A nanobody against N-acetylglutamate synthase

The target was N-acetylglutamate synthase from Coriobacteriales: MDDMTDGITFERVTRTDLDDIVGLAQAAWYSPDGLGDLAAGTLDKAGLDGDEREAAARLLATDEVASYLAESTWGMKALLDGQVVGIILTQGTHASAEASAYWEGVGQQAREAAERLLARAREREERATEPSEPVYLDEARATDEMRAEAGLANQPRVLLLVVGEAARGHGLGRRLLARARDHFSRHGAERYWLVTDTDCDWPFYEHLGLERLAERTGAVADAPERYFVYGGRA

The starting nanobody, numbered sequentially rather than by an antibody scheme, was: EVQLQASGGGLVQPGGSLRLSCAASGITGILPVMSWYRQAPGKQREVVATINLVDYAKYQDSVEGRFTISRDMAKNTVYLQMNSLKPEDTAVYFCNAIGGFHNPREYWGQGTQVTVSS

This is the structural model for those sequences.
Amino acid sequence: MDDMTDGITFERVTRTDLDDIVGLAQAAWYSPDGLGDLAAGTLDKAGLDGDEREAAARLLATDEVASYLAESTWGMKALLDGQVVGIILTQGTHASAEASAYWEGVGQQAREAAERLLARAREREERATEPSEPVYLDEARATDEMRAEAGLANQPRVLLLVVGEAARGHGLGRRLLARARDHFSRHGAERYWLVTDTDCDWPFYEHLGLERLAERTGAVADAPERYFVYGGRA
Amino acid sequence: EVQLQASGGGLVQPGGSLRLSCAASGITGILPVMSWYRQAPGKQREVVATINLVDYAKYQDSVEGRFTISRDMAKNTVYLQMNSLKPEDTAVYFCNAIGGFHNPREYWGQGTQVTVSS
């Protein structure tokens, strides 16, 4: 029981939370100050002006959040003074076709708008950056191999755990994960899992007692040093 | 379910042209990288061209100047315009996509046969 009043409350994620979740994701993934994120770095070289870059970042974050929401079956948000400052999304079973179609539509609209911005930049000049595909392929392959090694295909998983910078120091990651564990347990799961890597705060999971079930070494330049699958008891 | 469906293959004379297309369906997010691969009889599958989010393209040396990869981000579709075709371009062509920026997945399409013969 969290018996300390620090102004944090927790509520279920609903469809109306999209803009707040996108704001957290945009700050974490597409901010110029989020150095080291390959998506942000690629976007920086698209030939966009500052206003266009900000708009594209939000649109791509919207598309990516929609993809997580399409897969999610349960989510919890943390609020501070009425503002969403943290979120966890989980998958216990596949989302319904109706839920997936809704979020696919949200993502498609965002992609169409982002393409218009990128097309205008291409007309002004061609920008060339080294493709990021070696790193994305490396991560995709490593994750598939680790998932197969760990044997967790039918277990629930944490899809996304993000805590806003302004709310650090409240233990929100631990508190959100505890609520996901309770959710998995109430629905009969014995185990759950997640994927992370050395570019994230991976020691957090070991401090919470999760077991490293598989790992792979990054195989290309700019890849994270290692990738992990962690498992926990629900 | 994610599906990549390639089309546009066929039989063509040397010097001819073909346009391949590959549409991804069942994906709820952007495909930051899309590629074309090919596999000739008795050979290993090899990358022909790749294209990223901002339309930066990279080509195998043997096709550069003759092939052009392009994409439509909103439709999650990739194209390969193949000009000045040679018998050595005969192969099964496969599209490939990496889905997602965070927790990416690799997807493969079914192949489409390209035969360059007089």
């Amino acid at each position: 029981m969290d018996d300390m009043t620090d102004g944090i409350t927790f509520e279920r994620v609903t469809r109306t939370d999209l803009d707040d979740i996108v704001g957290l994701a945009q700050a974490a993934w597409y901010s110029p100050d989020g150095l080291g994120d390959l998506a942000a770095g690629t976007l920086d070289k698209a030939g966009l002006d500052g206003d266009e870059r900000e708009a594209a970042a939000r649109l791509l974050a919207t598309d990516e959040v929609a993809s997580y929401l399409a897969e999610s079956t349960w989510g919890m948000k943390a609020l501070l003074d009425g503002q969403v400052v943290g979120i966890i999304l989980t998958q216990g079973t596949h989302a319904s076709a109706e839920a997936s179609a809704y979020w696919e539509g949200v993502g498609q609209q965002a992609r169409e708008a982002a393409e218009r911005l990128l097309a205008r930049a291409r007309e002004r000049e061609e920008r060339a950056t080294e493709p990021s595909e070696p790193v994305y392929l490396d991560e995709a392959r490593a994750t598939d191999e680790m998932r197969a090694e760990a044997g967790l295909a039918n277990q629930p998983r944490v899809l996304l755990l993000v805590v806003g910078e302004a709310a650090r120091g409240h233990g929100l990651g631990r508190r959100l994960l505890a609520r996901a564990r309770d959710h998995f347990s109430r629905h009969g799961a014995e185990r759950y899992w997640l994927v992370t890597d050395t570019d994230c705060d991976w020691p957090f999971y070991e401090h919470l007692g999760l077991e490293r079930l598989a790992e792979r070494t990054g195989a290309v330049a700019d890849a994270p040093e290692r990738y992990f699958v962690y498992g926990g008891r629900a | 379910e994610v599906q990549l469906q390639a089309s546009g293959g066929g039989l063509v004379q040397p010097g001819g042209s073909l346009r391949l297309s590959c549409a991804a369906s069942g994906i709820t997010g952007i495909l930051p990288v899309m590629s074309w691969y090919r596999q000739a009889p008795g050979k290993q599958r090899e990358v022909v061209a790749t294209i990223n989010l901002v339309d930066y393209a990279k080509y195998q040396d043997s096709v550069e100047g003759r092939f052009t990869i392009s994409r439509d981000m909103a439709k999650n579709t990739v194209y390969l315009q193949m000009n000045s075709l040679k018998p050595e371009d005969t192969a099964v062509y496969f599209c490939n996509a990496i889905g997602g920026f965070h927790n990416p997945r690799e997807y493969w399409g079914q192949g489409t046969q390209v035969t360059v013969s007089s």

All structures and effects on binding were computed, and none was tested by experiment.

The first variant carried G29D in CDR1, and its predicted recognition of the target deteriorated sharply from that of the starting design, the initial reference. Gly29 had only grazed the target's Asp63, Ser67 and Arg111, and the variant could not be placed reliably. Adding a side chain probably crowded this spot or set a carboxylate too near Asp63.

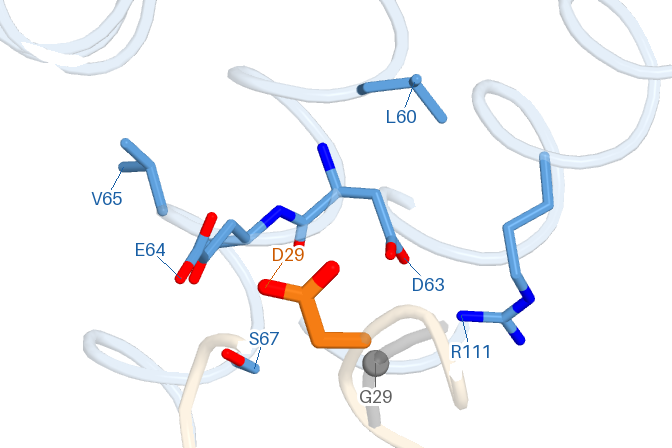
G29D on the reference pose, with the old residue gray, the new one orange and target residues, including Asp63, Ser67 and Arg111, blue. Throughout, dashed lines are the polar contacts of just the one model drawn; the text follows the consensus of the predictions, so the two can differ.

The I30Y substitution hurt predicted binding badly. The binder's Ile30 had hydrogen-bonded through its backbone to the target's Asp63, but tyrosine gave no dependable complex. Its large ring may have displaced that backbone.

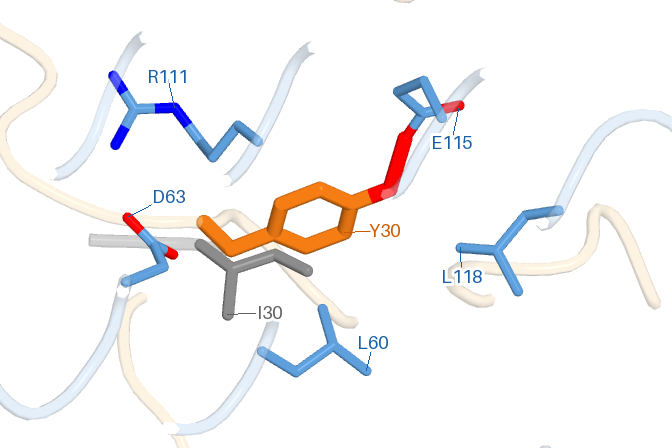
I30Y beside the target's Leu60, Asp63 and Arg111.

Given H102P in CDR3, the binder was expected to bind far worse. His102 had rested against the target's Trp29 and Glu64, hydrogen-bonded to Asp37 and Glu64, and made backbone hydrogen bonds with Glu64 and Tyr68. Proline has neither a polar side chain nor a backbone NH, which plausibly explained why no convincing arrangement emerged.

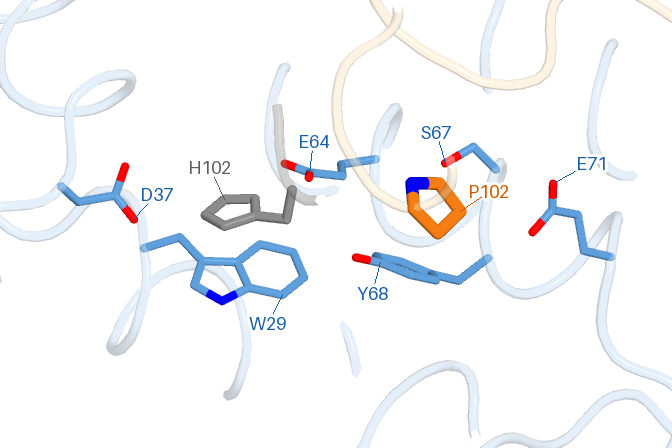
H102P on the reference pose, near the target's Trp29, Asp37, Glu64 and Tyr68.

The predicted effect of N103D was much weaker binding. The binder's Asn103 had lightly brushed the target's Tyr68, Glu139, Leu159 and Val195, whereas the variant's placement was uncertain. Since aspartate is nearly the same shape, repulsion from Glu139 was a likely cause.

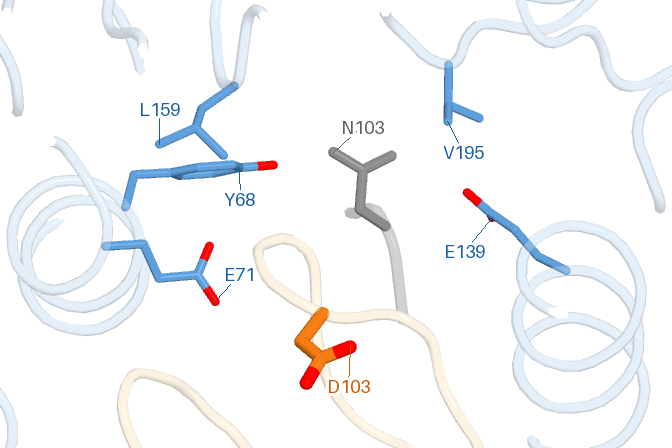
N103D on the reference pose, near the target's Tyr68, Glu139, Leu159 and Val195.

Next came V54Q with Y56H in CDR2, and computed affinity worsened greatly. Val54 had packed against the target's Ala46, and Tyr56 along its stretch from Ala128 to Pro131. No reliable complex was found, perhaps because both replacements offered less nonpolar surface, though neither could be blamed individually.

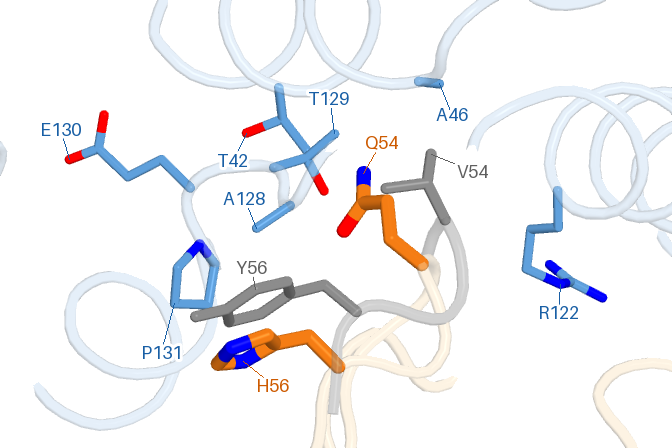
V54Q and Y56H with the target's Ala46 and Ala128 to Pro131.

The variant pairing I98F with E106R in CDR3 was judged far worse than the reference in predicted binding. Ile98 had lain against the target's Tyr136 and Leu137, while Glu106 had touched Leu137 and formed a salt bridge with the target's Arg141. The variant found no settled position. Charge reversal opposite Arg141, crowding by the phenyl ring, or both could have been responsible.

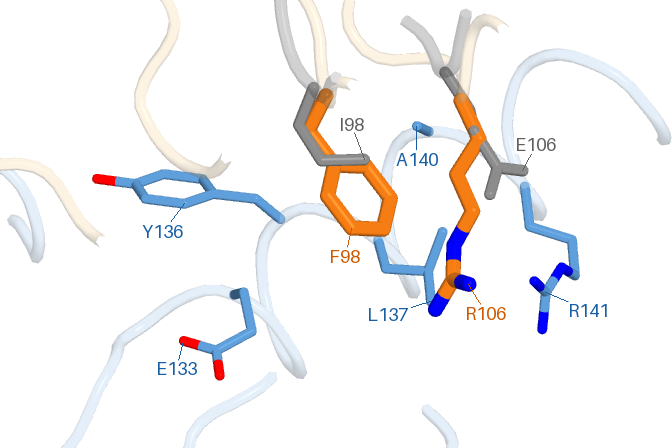
I98F and E106R on the reference pose, facing the target's Tyr136, Leu137 and Arg141.

When V54I was made in the still unchanged starting design, modelled recognition improved. Valine had packed against the target's Ala46, and isoleucine reached Thr42 and Lys45 as well. One extra carbon apparently covered more of this helix while keeping the contact nonpolar. Elsewhere, the binder's His102 gained contact with the target's Leu35. This variant became the reference.

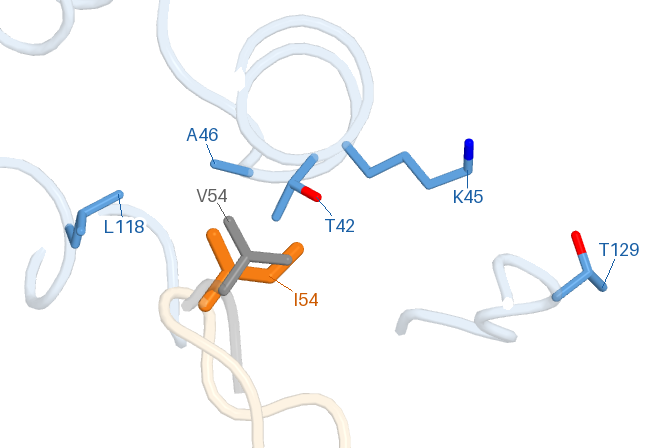
V54I against the target's Thr42, Lys45 and Ala46.

The combination of I30L and V33I in CDR1 helped predicted binding. Leu30 kept the backbone hydrogen bond to the target's Asp63 and added packing against its Arg111, while Ile33 met the target's Glu133 and Tyr136 as valine had. The binder's framework Met73 gained backbone hydrogen bonds with the target's Arg111 and Glu115, although the binder's Asp72 now lay near the like charge of Glu115 and His102 lost its Leu35 contact. The pair may have seated the binder more snugly, and both substitutions were carried forward.

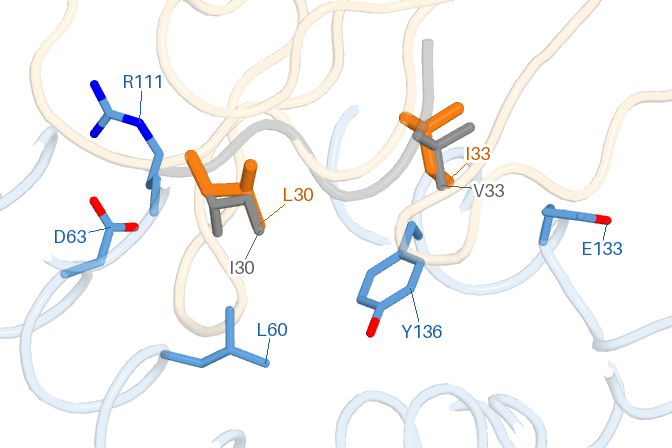
I30L and V33I with the target's Asp63, Arg111, Glu133 and Tyr136.

With N52P in CDR2, the binder was expected to hold the target much less well. Asn52 had only skimmed the target's Thr42, Pro131 and Glu133, and proline made no consistent contact. The losses fell on other binder residues: Ile33 left Glu133, Leu53 left Thr42, and Asp55 lost its salt bridge to the target's Arg122. Although Ile54 picked up the target's Leu43, the pattern suggested that proline had distorted the loop.

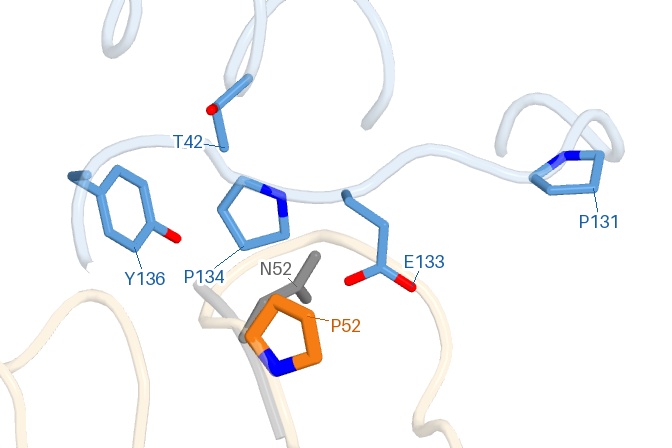
N52P near the target's Thr42, Pro131 and Glu133.

The computed effect of G100R with F101M in CDR3 was stronger binding. Gly100 had made no lasting contact, whereas arginine lay along the target's Glu64, Ser67 and Tyr68, hydrogen-bonded to Ser67 and formed a salt bridge with Glu71. Met101 kept phenylalanine's contacts with the target's Ala39 and Glu64 but not Tyr136. A long cationic side chain seemed well suited to this acidic helix, although neither substitution was tried alone. Both entered the reference.

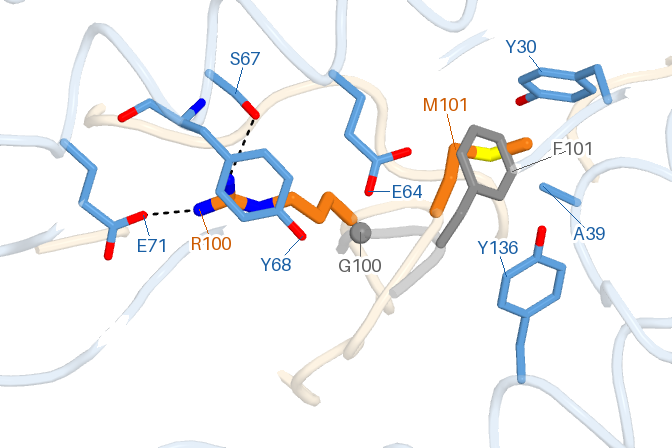
G100R and F101M among the target's Ala39, Glu64, Ser67, Tyr68 and Glu71.

I33K and L53V followed, and predicted affinity fell steeply. The binder's Ile33 had packed against the target's Glu133 and Tyr136, and Leu53 against the target's Thr42. The variant gave no trustworthy complex despite the chance of pairing lysine with Glu133. Burying a charge or shortening the side chain at 53 may have cost too much.

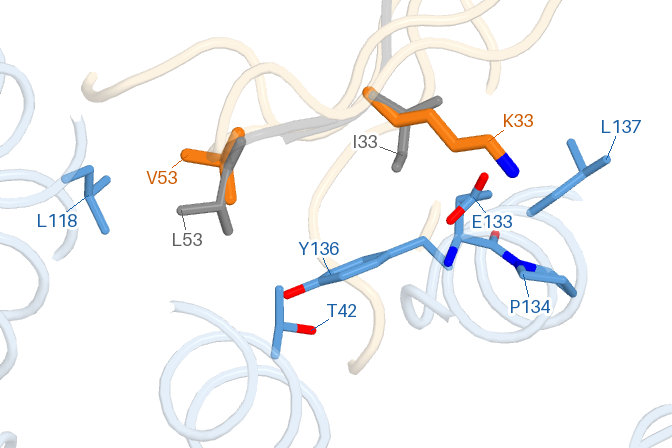
I33K and L53V on the reference pose, near the target's Thr42, Glu133 and Tyr136.

Compared with the reference, the variant bearing L30E and R100K was predicted to be a far poorer binder, and its position was unresolved. Glutamate would have put negative charge beside the target's Asp63, where leucine had bonded through its backbone. Lysine kept the charge at 100 but might not have reproduced arginine's bonds to the target's Ser67 and Glu71.

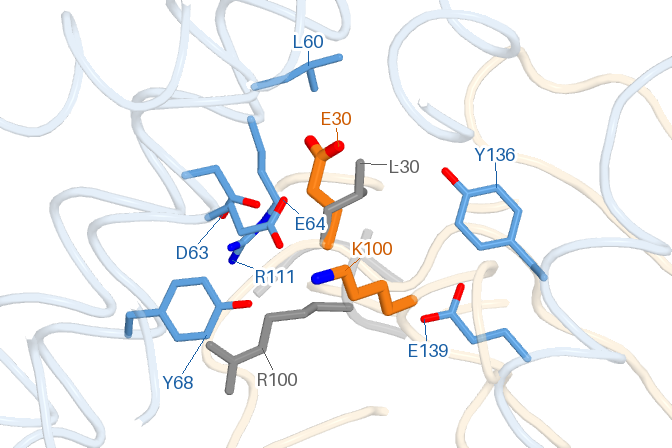
L30E and R100K on the reference pose, near the target's Asp63, Glu64, Tyr68 and Arg111.

When D55W and H102V were made together, modelled recognition deteriorated severely. Trp55 spread over the target's Glu115, Leu118, Ala119 and Arg122 but gave up the salt bridge to Arg122. Val102 lay against the target's Ser67, Tyr68 and Glu71, with a backbone hydrogen bond to Arg157, in place of histidine's bonds to Asp37 and Glu64. The new contacts apparently could not repay the loss of these specific polar ones.

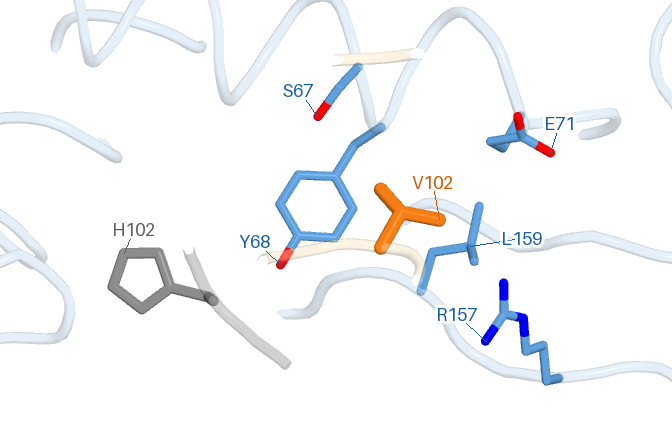
H102V with the reference laid onto the new pose, near the target's Ser67, Tyr68, Glu71 and Arg157.

The I33L and L53E pair greatly hurt predicted binding and left no credible arrangement. Leucine's different branching may have fitted the target's Glu133 and Tyr136 less well, while glutamate brought a charge where Leu53 had packed against the target's Thr42. Their effects could not be separated.

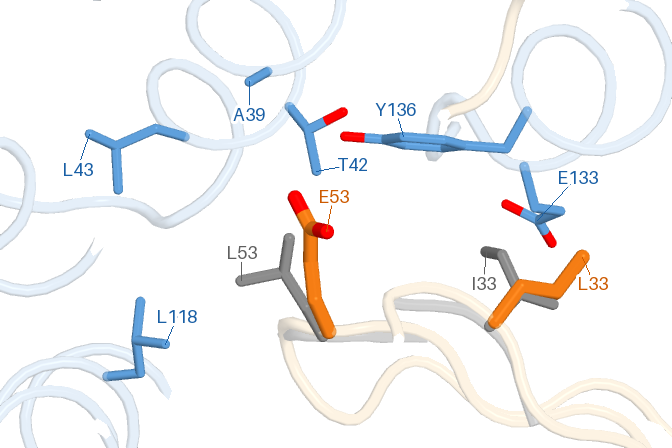
I33L and L53E on the reference pose, near the target's Thr42, Leu118, Glu133 and Tyr136.

Given L30I and N103Q, the binder was predicted to bind worse. Ile30 retained the contacts with the target's Asp63 and Arg111 and added Leu60, while Gln103, like asparagine, made only glancing contact. Minor packing shifted elsewhere, but the contacts did not explain the decline.

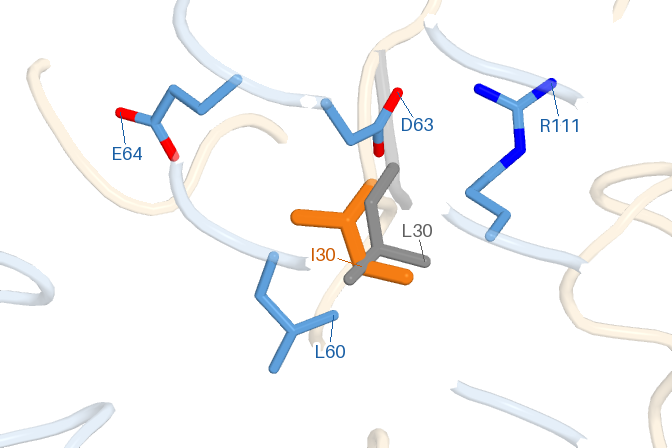
L30I beside the target's Leu60, Asp63 and Arg111.

The expected effect of L30T was much weaker binding. The binder's Leu30 had engaged the target's Asp63 and Arg111, but with threonine the complex was poorly defined. This shorter, more polar side chain probably supplied too little packing to steady CDR1.

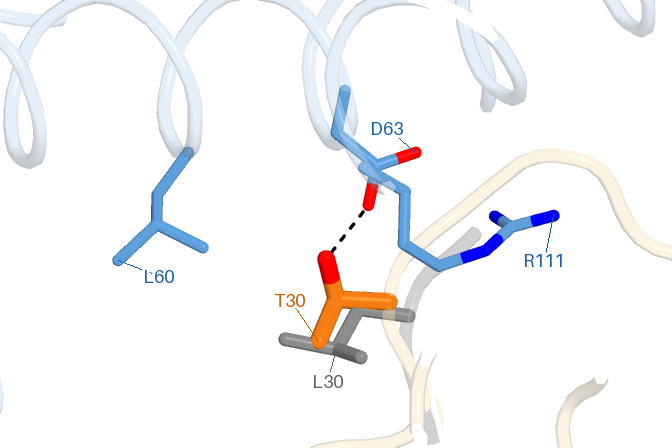
L30T with the target's Leu60, Asp63 and Arg111.

The best design therefore carried I30L, V33I, V54I, G100R and F101M, and was predicted to bind far better than the starting nanobody. Its sequence was: EVQLQASGGGLVQPGGSLRLSCAASGITGLLPIMSWYRQAPGKQREVVATINLIDYAKYQDSVEGRFTISRDMAKNTVYLQMNSLKPEDTAVYFCNAIGRMHNPREYWGQGTQVTVSS

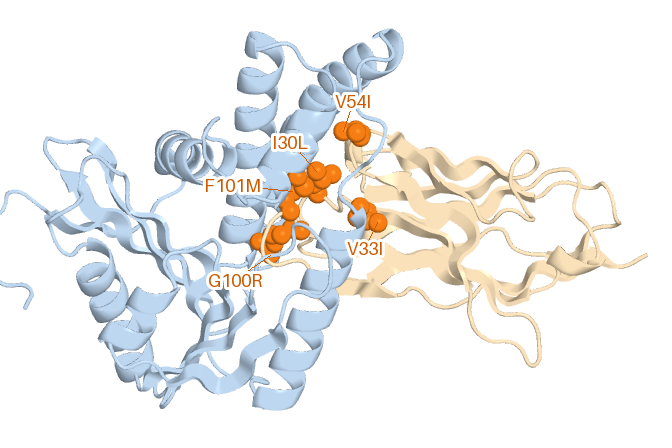
The final complex, with the target pale blue, the binder pale orange and the substituted side chains as orange spheres.

For this target, the predictions favored medium-sized aliphatic side chains in CDR1 and CDR2: leucine at 30 against the target's Arg111, isoleucine at 33 against Glu133 and Tyr136, leucine at 53 against Thr42, and isoleucine at 54 against Lys45 and Ala46. Only the gain at 54 was shown by a single substitution. Further packing came from the binder's Tyr56, Met73, Ile98, Met101 and Pro104.

They also favored matched polar partners, with the binder's His102 bonded to the target's Asp37 and Glu64, and the binder's Asp55, Arg100, Arg105 and Glu106 bridged to the target's Arg122, Glu71, Asp144 and Arg141, respectively. They disfavored aspartate at binder positions 29 and 103, tyrosine or threonine at 30, and proline at 52 or 102. On the less certain evidence of paired substitutions, they also argued against adding charge at 30, 33 or 53 and against giving up the salt bridges at 55 and 106.